# Maturing an Antibody Fv Against a GFA Family Protein, Replacement by Replacement

The target is a GFA family protein from Burkholderiales, and the binder is an antibody Fv with a heavy and a light chain. Residues are numbered sequentially along each chain. Each mutant was built on the running best, the strongest design so far. No affinity has been measured here: the structures and the binding labels are all computed predictions.

Target sequence: MTTPSAQGRCYCGAVSVTVSATLGKLSHCHCGQCRRLSGAAFTTWLTAPRDAMALSGAEHLTAFKPTERLERFFCKVCGAHVFTVDERLPTRYGFPAGLFEGVAMEEPKDHYFVSDKAAWFSLPPGARCFGGVSGMEPMGA

Starting design: VH: EVQLVESGGGLVQPGGSLRLSCAASGFTLSDALMHWVRQAPGKGLEWVAYINADDDRTYYADSVKGRFTISADTSKNTAYLQMNSLRAEDTAVYYCARSEPSTISWGFDYWGQGTLVTVSS VL: DIQMTQSPSSLSASVGDRVTITCRASQSVSRALAWYQQKPGKAPKLLIYSYSKLQSGVPSRFSGSRSGTDFTLTISSLQPEDFATYYCQQTFIFPFTFGQGTKVEIK

In the starting model, the heavy chain's second CDR gathered around target D51, an acidic helix residue. Y50 and N52 hydrogen-bonded to it, R57 formed a salt bridge with it, and Y59 packed on it and hydrogen-bonded to its backbone. In the third heavy CDR, I104 and W106 lay near target R50, V85 and P90. The light chain covered the other side. Its R31 paired with target E87, S28 bonded to E71, and F92 packed among F73, F83, V85 and Y93.

1. The first mutant carried two heavy-chain replacements, Y to R at position 59 and T to Q at position 103. Y59 had packed on D51 and bonded to its backbone, while T103 only grazed R50 and P90. The mutant was a poorer predicted binder than the starting design, which stayed the running best. R59 lay near D51 to A54 without a steady contact, and I104 lost its backbone bond to R50. Arginine's charge suits D51 on paper, but it probably did not replace the tyrosine's packing and hydrogen bond.

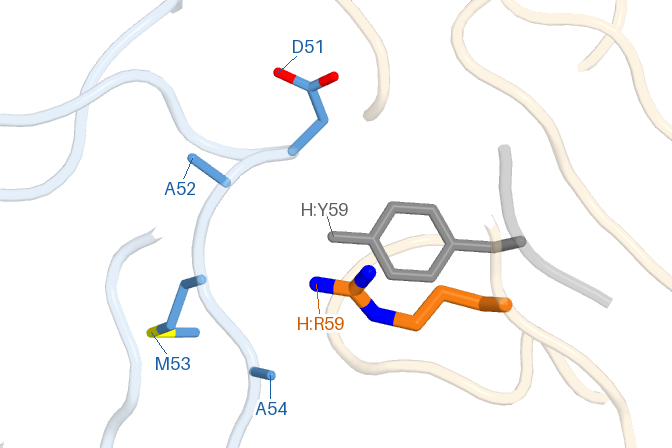
Heavy Y59R beside target D51, A52, M53 and A54, with the old side chain gray, the new one orange and the target's residues blue. Only one of the repeated predictions is pictured each time, with dashes for its possible hydrogen bonds; a bond that most other predictions lack is treated as absent in the text.

2. The next mutant changed neighbors in the first light CDR, R to K at position 31 and A to L at position 32. R31 had formed a salt bridge with E87 and bonded to the backbone of E68; A32 had no steady contact. This was a better predicted binder, and both replacements were carried forward. K31 kept the salt bridge to E87 but lost the bond to E68, while L32 came close to R50, V85 and Y93. The larger greasy side chain may have helped fill space there, though the pair was not separated.

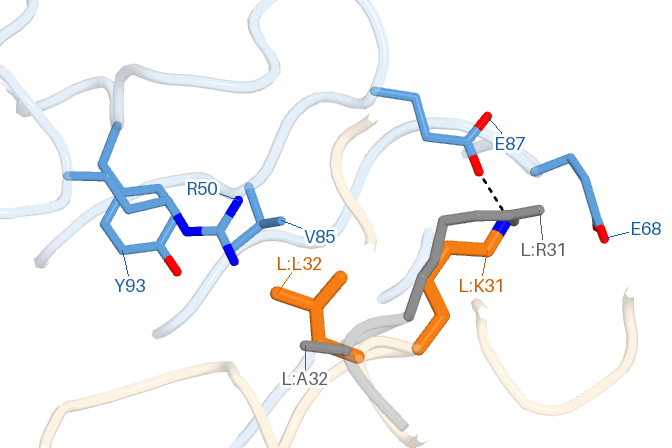
Light R31K and A32L beside target R50, E68, V85, E87 and Y93.

3. Two bulky aromatics then entered the third heavy CDR, P to Y at position 101 and T to W at position 103. P101 had sat loosely near P90 and T91, and T103 near P90. The mutant was a far poorer predicted binder than the running best, which was kept. W103 did pack on P90, but Y101 touched nothing steadily, and I104 lost both its backbone bond to R50 and its packing on V85. The added bulk plausibly disturbed the loop.

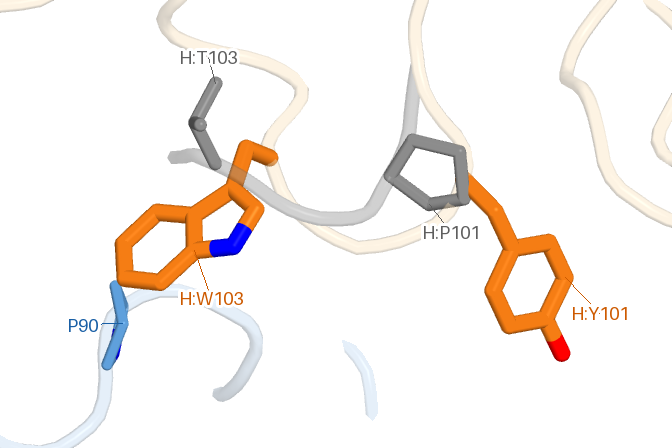
Heavy P101Y and T103W near target P90, with the old binder laid onto the new pose.

4. Another heavy-chain pair followed, Y to L at position 59 and I to P at position 104. Y59 had packed on D51 and bonded to the backbones of D51 and M53. I104 had packed on V85, D86, E87 and P90, with a backbone bond to R50. The result was a poorer predicted binder, and the running best stood. L59 still packed on D51 but made no hydrogen bonds, which a leucine side chain cannot form. P104 kept the bond to R50 yet lost V85 and D86. Either loss could have contributed.

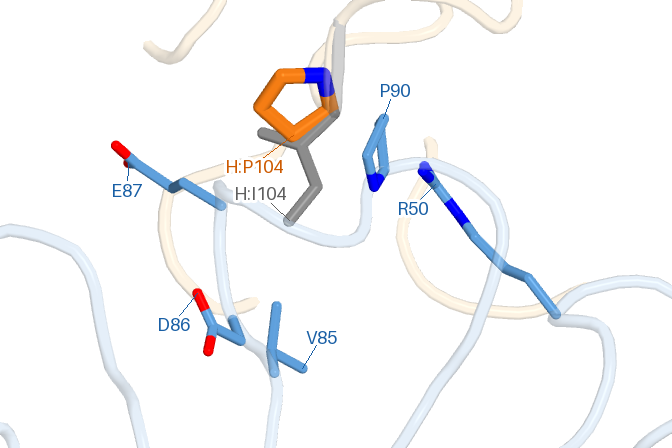
Heavy I104P beside target R50, V85, D86, E87 and P90.

5. Two acids were placed in the light chain, Q to E at position 27 and T to E at position 91. Q27 had packed on A58 and E59, and T91 had bonded to R50 through its backbone. The mutant was a far poorer predicted binder and was set aside. E27 kept its packing but now put a negative charge close to that of E59, a likely source of repulsion. E91 kept the backbone bond, so the contacts show no clear fault there.

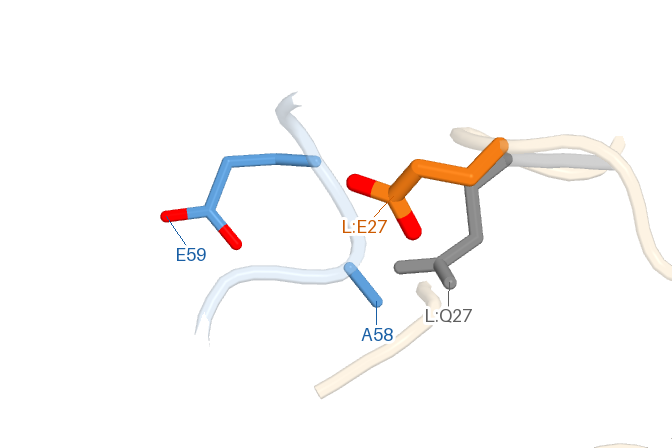
Light Q27E beside target A58 and E59.

6. One replacement was then made in each chain, heavy P to T at position 101 and light F to L at position 92. P101 had only skirted P90 and T91. F92 had packed on F73, F83 and Y93, with a backbone bond to Y93. Together they gave a better predicted binder, and both were carried forward. T101 now packed on T91, while L92 kept F73, F83 and the backbone bond but gave up its packing on Y93. Leucine may simply fit this greasy patch with less bulk; the pair leaves the credit shared.

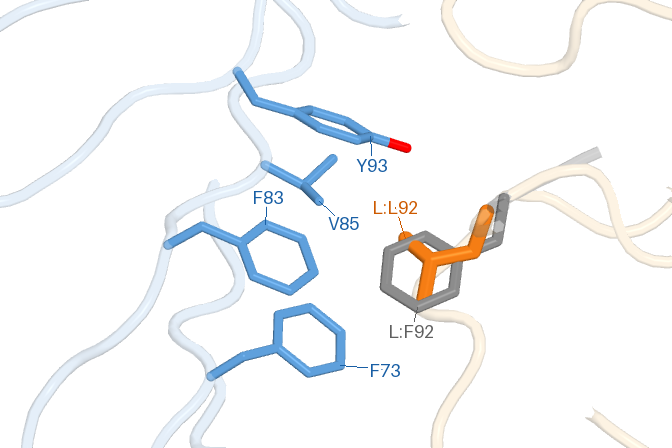
Light F92L beside target F73, F83, V85 and Y93.

7. The third heavy CDR was enlarged by S to L at position 102 and I to F at position 104. S102 had lain near P90 without firm contact; I104 had packed on E87 and P90 and held its backbone bond to R50. This mutant was a poorer predicted binder, so the running best was unchanged. F104 kept all of those contacts and added V85, and L102 stayed loosely near P90. The contacts do not explain the drop.

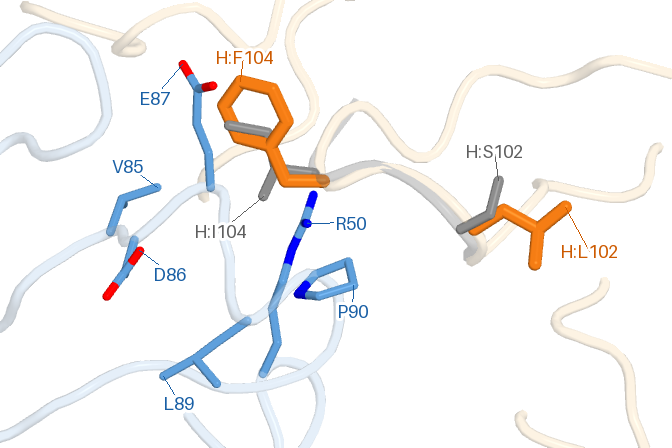
Heavy S102L and I104F near target R50, V85, D86, E87, L89 and P90.

8. Two heavy-chain tyrosines facing D51 were replaced, Y to W at position 50 and Y to H at position 59. Y50 had hydrogen-bonded to D51 and packed on it; Y59 had packed there too and bonded to the D51 backbone. The outcome was a poorer predicted binder, which was dropped. W50 kept the packing but not the hydrogen bond, and H59 kept its bond while its packing moved to A54. A weaker polar grip on D51 is a plausible cause.

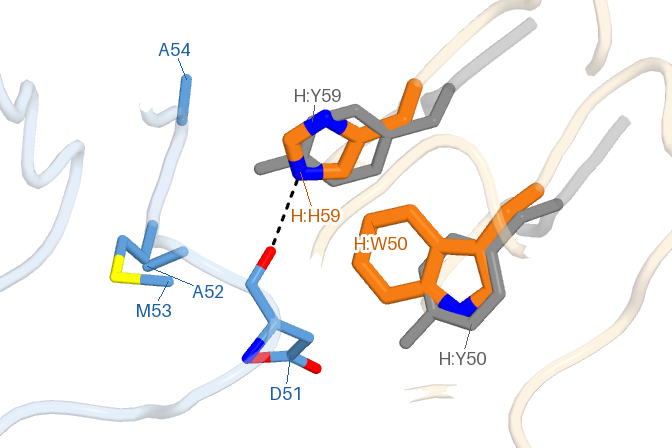
Heavy Y50W and Y59H beside target D51, A52, M53 and A54.

9. The next mutant combined heavy R to Y at position 57 with a return to F from L at light position 92. R57 had made a salt bridge with D51, packed on D51 and A52, and bonded to the backbone of S20. L92 had packed on F73 and F83. It was a far poorer predicted binder, and the running best was retained. Y57 kept everything except the salt bridge, and F92 regained V85 and Y93. Losing the opposite charge beside D51 probably hurt, but the light-chain change may have mattered as well.

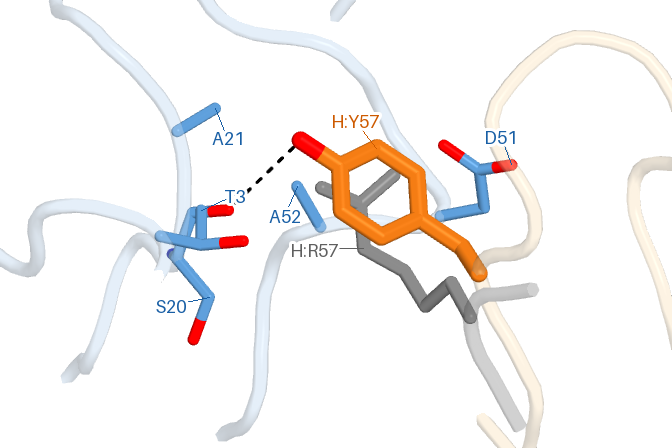
Heavy R57Y near target T3, S20, A21, D51 and A52.

10. Two small changes came next in the heavy chain, N to S at position 52 and S to N at position 102. N52 had hydrogen-bonded to D51; S102 had merely neared P90. This was a poorer predicted binder and went no further. S52 was left close to D51 without the bond, and N102 was no better engaged than the serine. The shorter side chain at 52 may not have reached far enough.

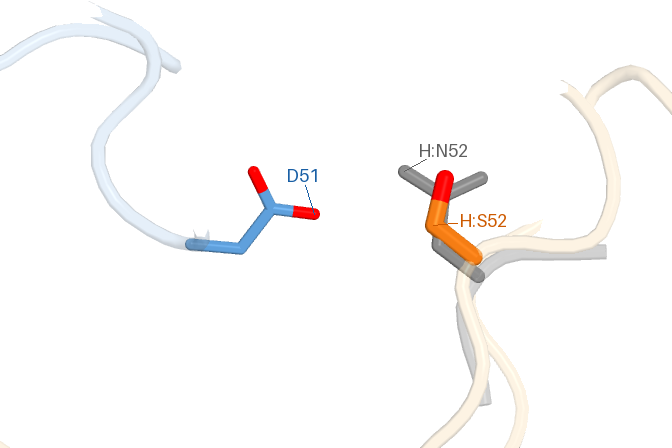
Heavy N52S beside target D51.

11. One polar contact in each chain was altered, heavy Y to Q at position 50 and light S to I at position 28. Y50 had packed on and bonded to D51; S28 had bonded to E71 and packed on F73. The mutant was a poorer predicted binder, leaving the running best in place. Q50 only neared D51, while I28 packed on A63 and F73 without the bond to E71. Isoleucine's side chain cannot hydrogen-bond, so one polar contact was lost on each chain.

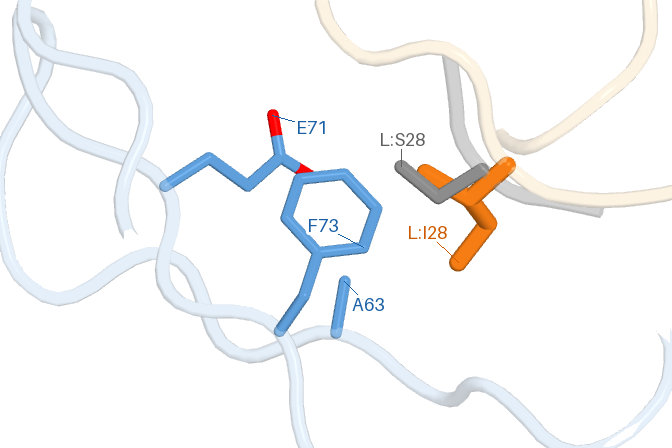
Light S28I beside target A63, E71 and F73.

12. The first light CDR changed again, S to L at position 30 and L to V at position 32. S30 had bonded to E71 and packed on E71 and F73, and L32 had packed on R50. The result was a far poorer predicted binder, and it was discarded. L30 packed on E71 and V85 but lost the hydrogen bond; V32 had no steady contact. Valine is shorter than leucine, which may explain the lost reach to R50.

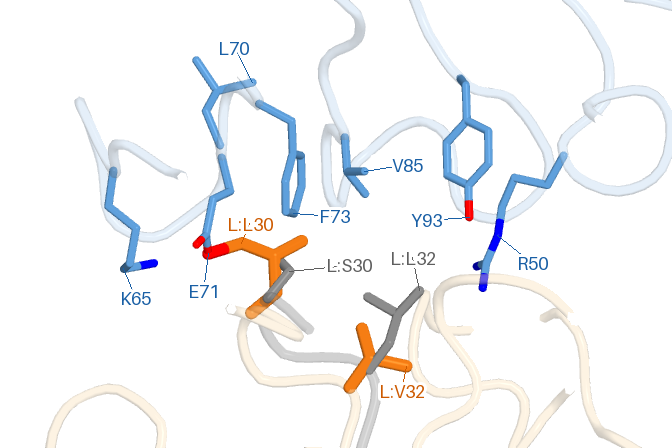
Light S30L and L32V near target R50, K65, L70, E71, F73, V85 and Y93.

13. Heavy S to A at position 102 was paired with light L to P at position 92. S102 had only neared P90, whereas L92 had packed on F73 and F83 with a backbone bond to Y93. This was a far poorer predicted binder, so nothing was carried forward. The model placed neither new residue dependably, so their contacts cannot be read. Proline's rigid ring may have suited position 92 badly.

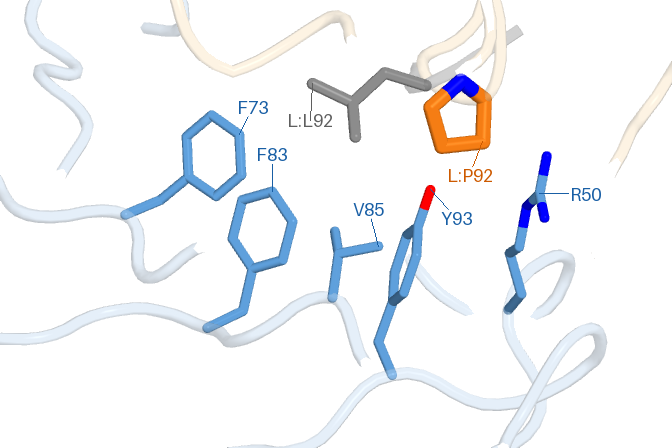
Light L92P near target R50, F73, F83, V85 and Y93, laid onto the earlier design's pose.

14. A tyrosine was in effect moved within the heavy chain, with L to Y at position 33 and Y to I at position 50. L33 had only approached D51, while Y50 had bonded to it and packed on it. The mutant was a poorer predicted binder, and the running best held. Y33 took up both the hydrogen bond and the packing, but I50 touched nothing steadily. One tyrosine apparently did not make up for the other, though the contacts leave the reason uncertain.

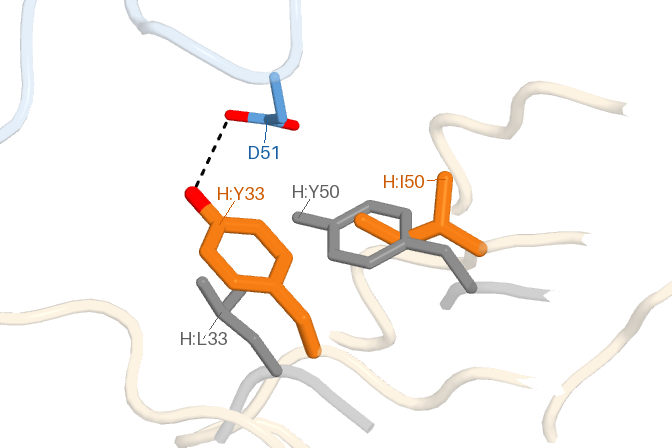
Heavy L33Y and Y50I beside target D51.

15. The last mutant restored two original light-chain residues, K to R at position 31 and L to A at position 32. K31 had formed salt bridges with E68 and E87, and L32 had packed on R50. It was a far poorer predicted binder, and the running best remained. R31 kept E87 but lost E68, and A32 had no steady contact. The small alanine probably left the space by R50 less well filled.

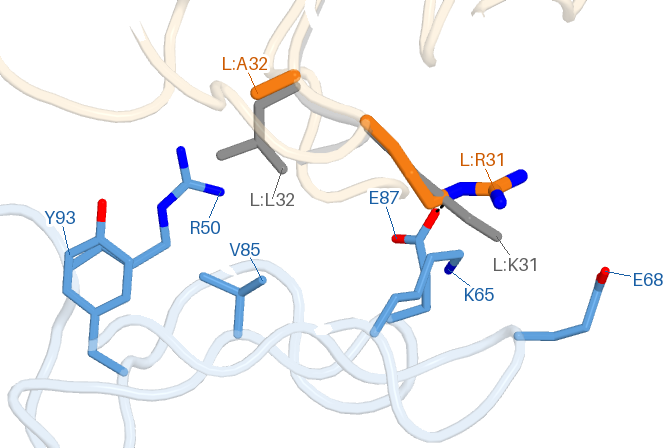
Light K31R and L32A near target R50, K65, E68, V85, E87 and Y93.

The overall best was therefore the design from the sixth mutant, a far better predicted binder than the start. It carries heavy P101T and light R31K, A32L and F92L.

Final design: VH: EVQLVESGGGLVQPGGSLRLSCAASGFTLSDALMHWVRQAPGKGLEWVAYINADDDRTYYADSVKGRFTISADTSKNTAYLQMNSLRAEDTAVYYCARSETSTISWGFDYWGQGTLVTVSS VL: DIQMTQSPSSLSASVGDRVTITCRASQSVSKLLAWYQQKPGKAPKLLIYSYSKLQSGVPSRFSGSRSGTDFTLTISSLQPEDFATYYCQQTLIFPFTFGQGTKVEIK

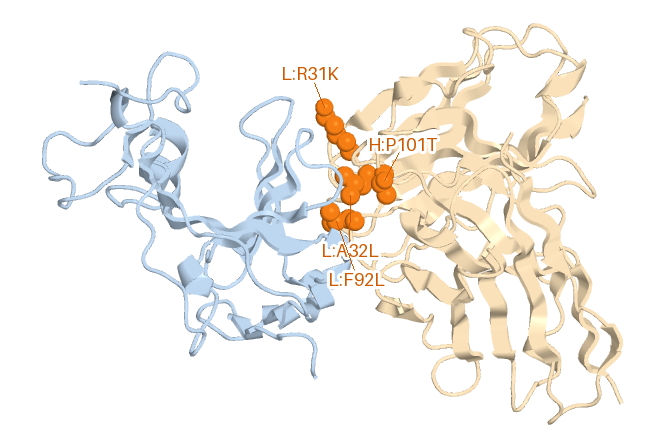
The whole final complex, target pale blue and binder pale orange, with the side chains that differ from the start as orange spheres.

What this target wants, as far as the predictions favor it, starts with a polar and aromatic grip on D51. Heavy Y50 and Y59 were favored over every alternative tried, always in paired mutants; each combines packing with a hydrogen bond. N52 and R57 appear to add a hydrogen bond and an opposite charge, though each was tested only once and alongside another change.

The light chain faces acidic E68, E71 and E87. Lysine at 31 with leucine at 32 was favored over arginine with alanine in both directions, but only as a pair. Serines at 28 and 30 offer small polar contacts to E71, and the greasy replacements there came in poorer mutants. At 92, leucine looks suited to F73 and F83; phenylalanine is less certain, and proline is best avoided.

In the third heavy CDR, threonine at 101 and isoleucine at 104 are the favored choices, while large aromatics at 101 and 103 together are a poor bet. More contact alone was no guarantee, as phenylalanine at 104 showed. Added acids near E59 also look unwise, though that too rests on a paired test.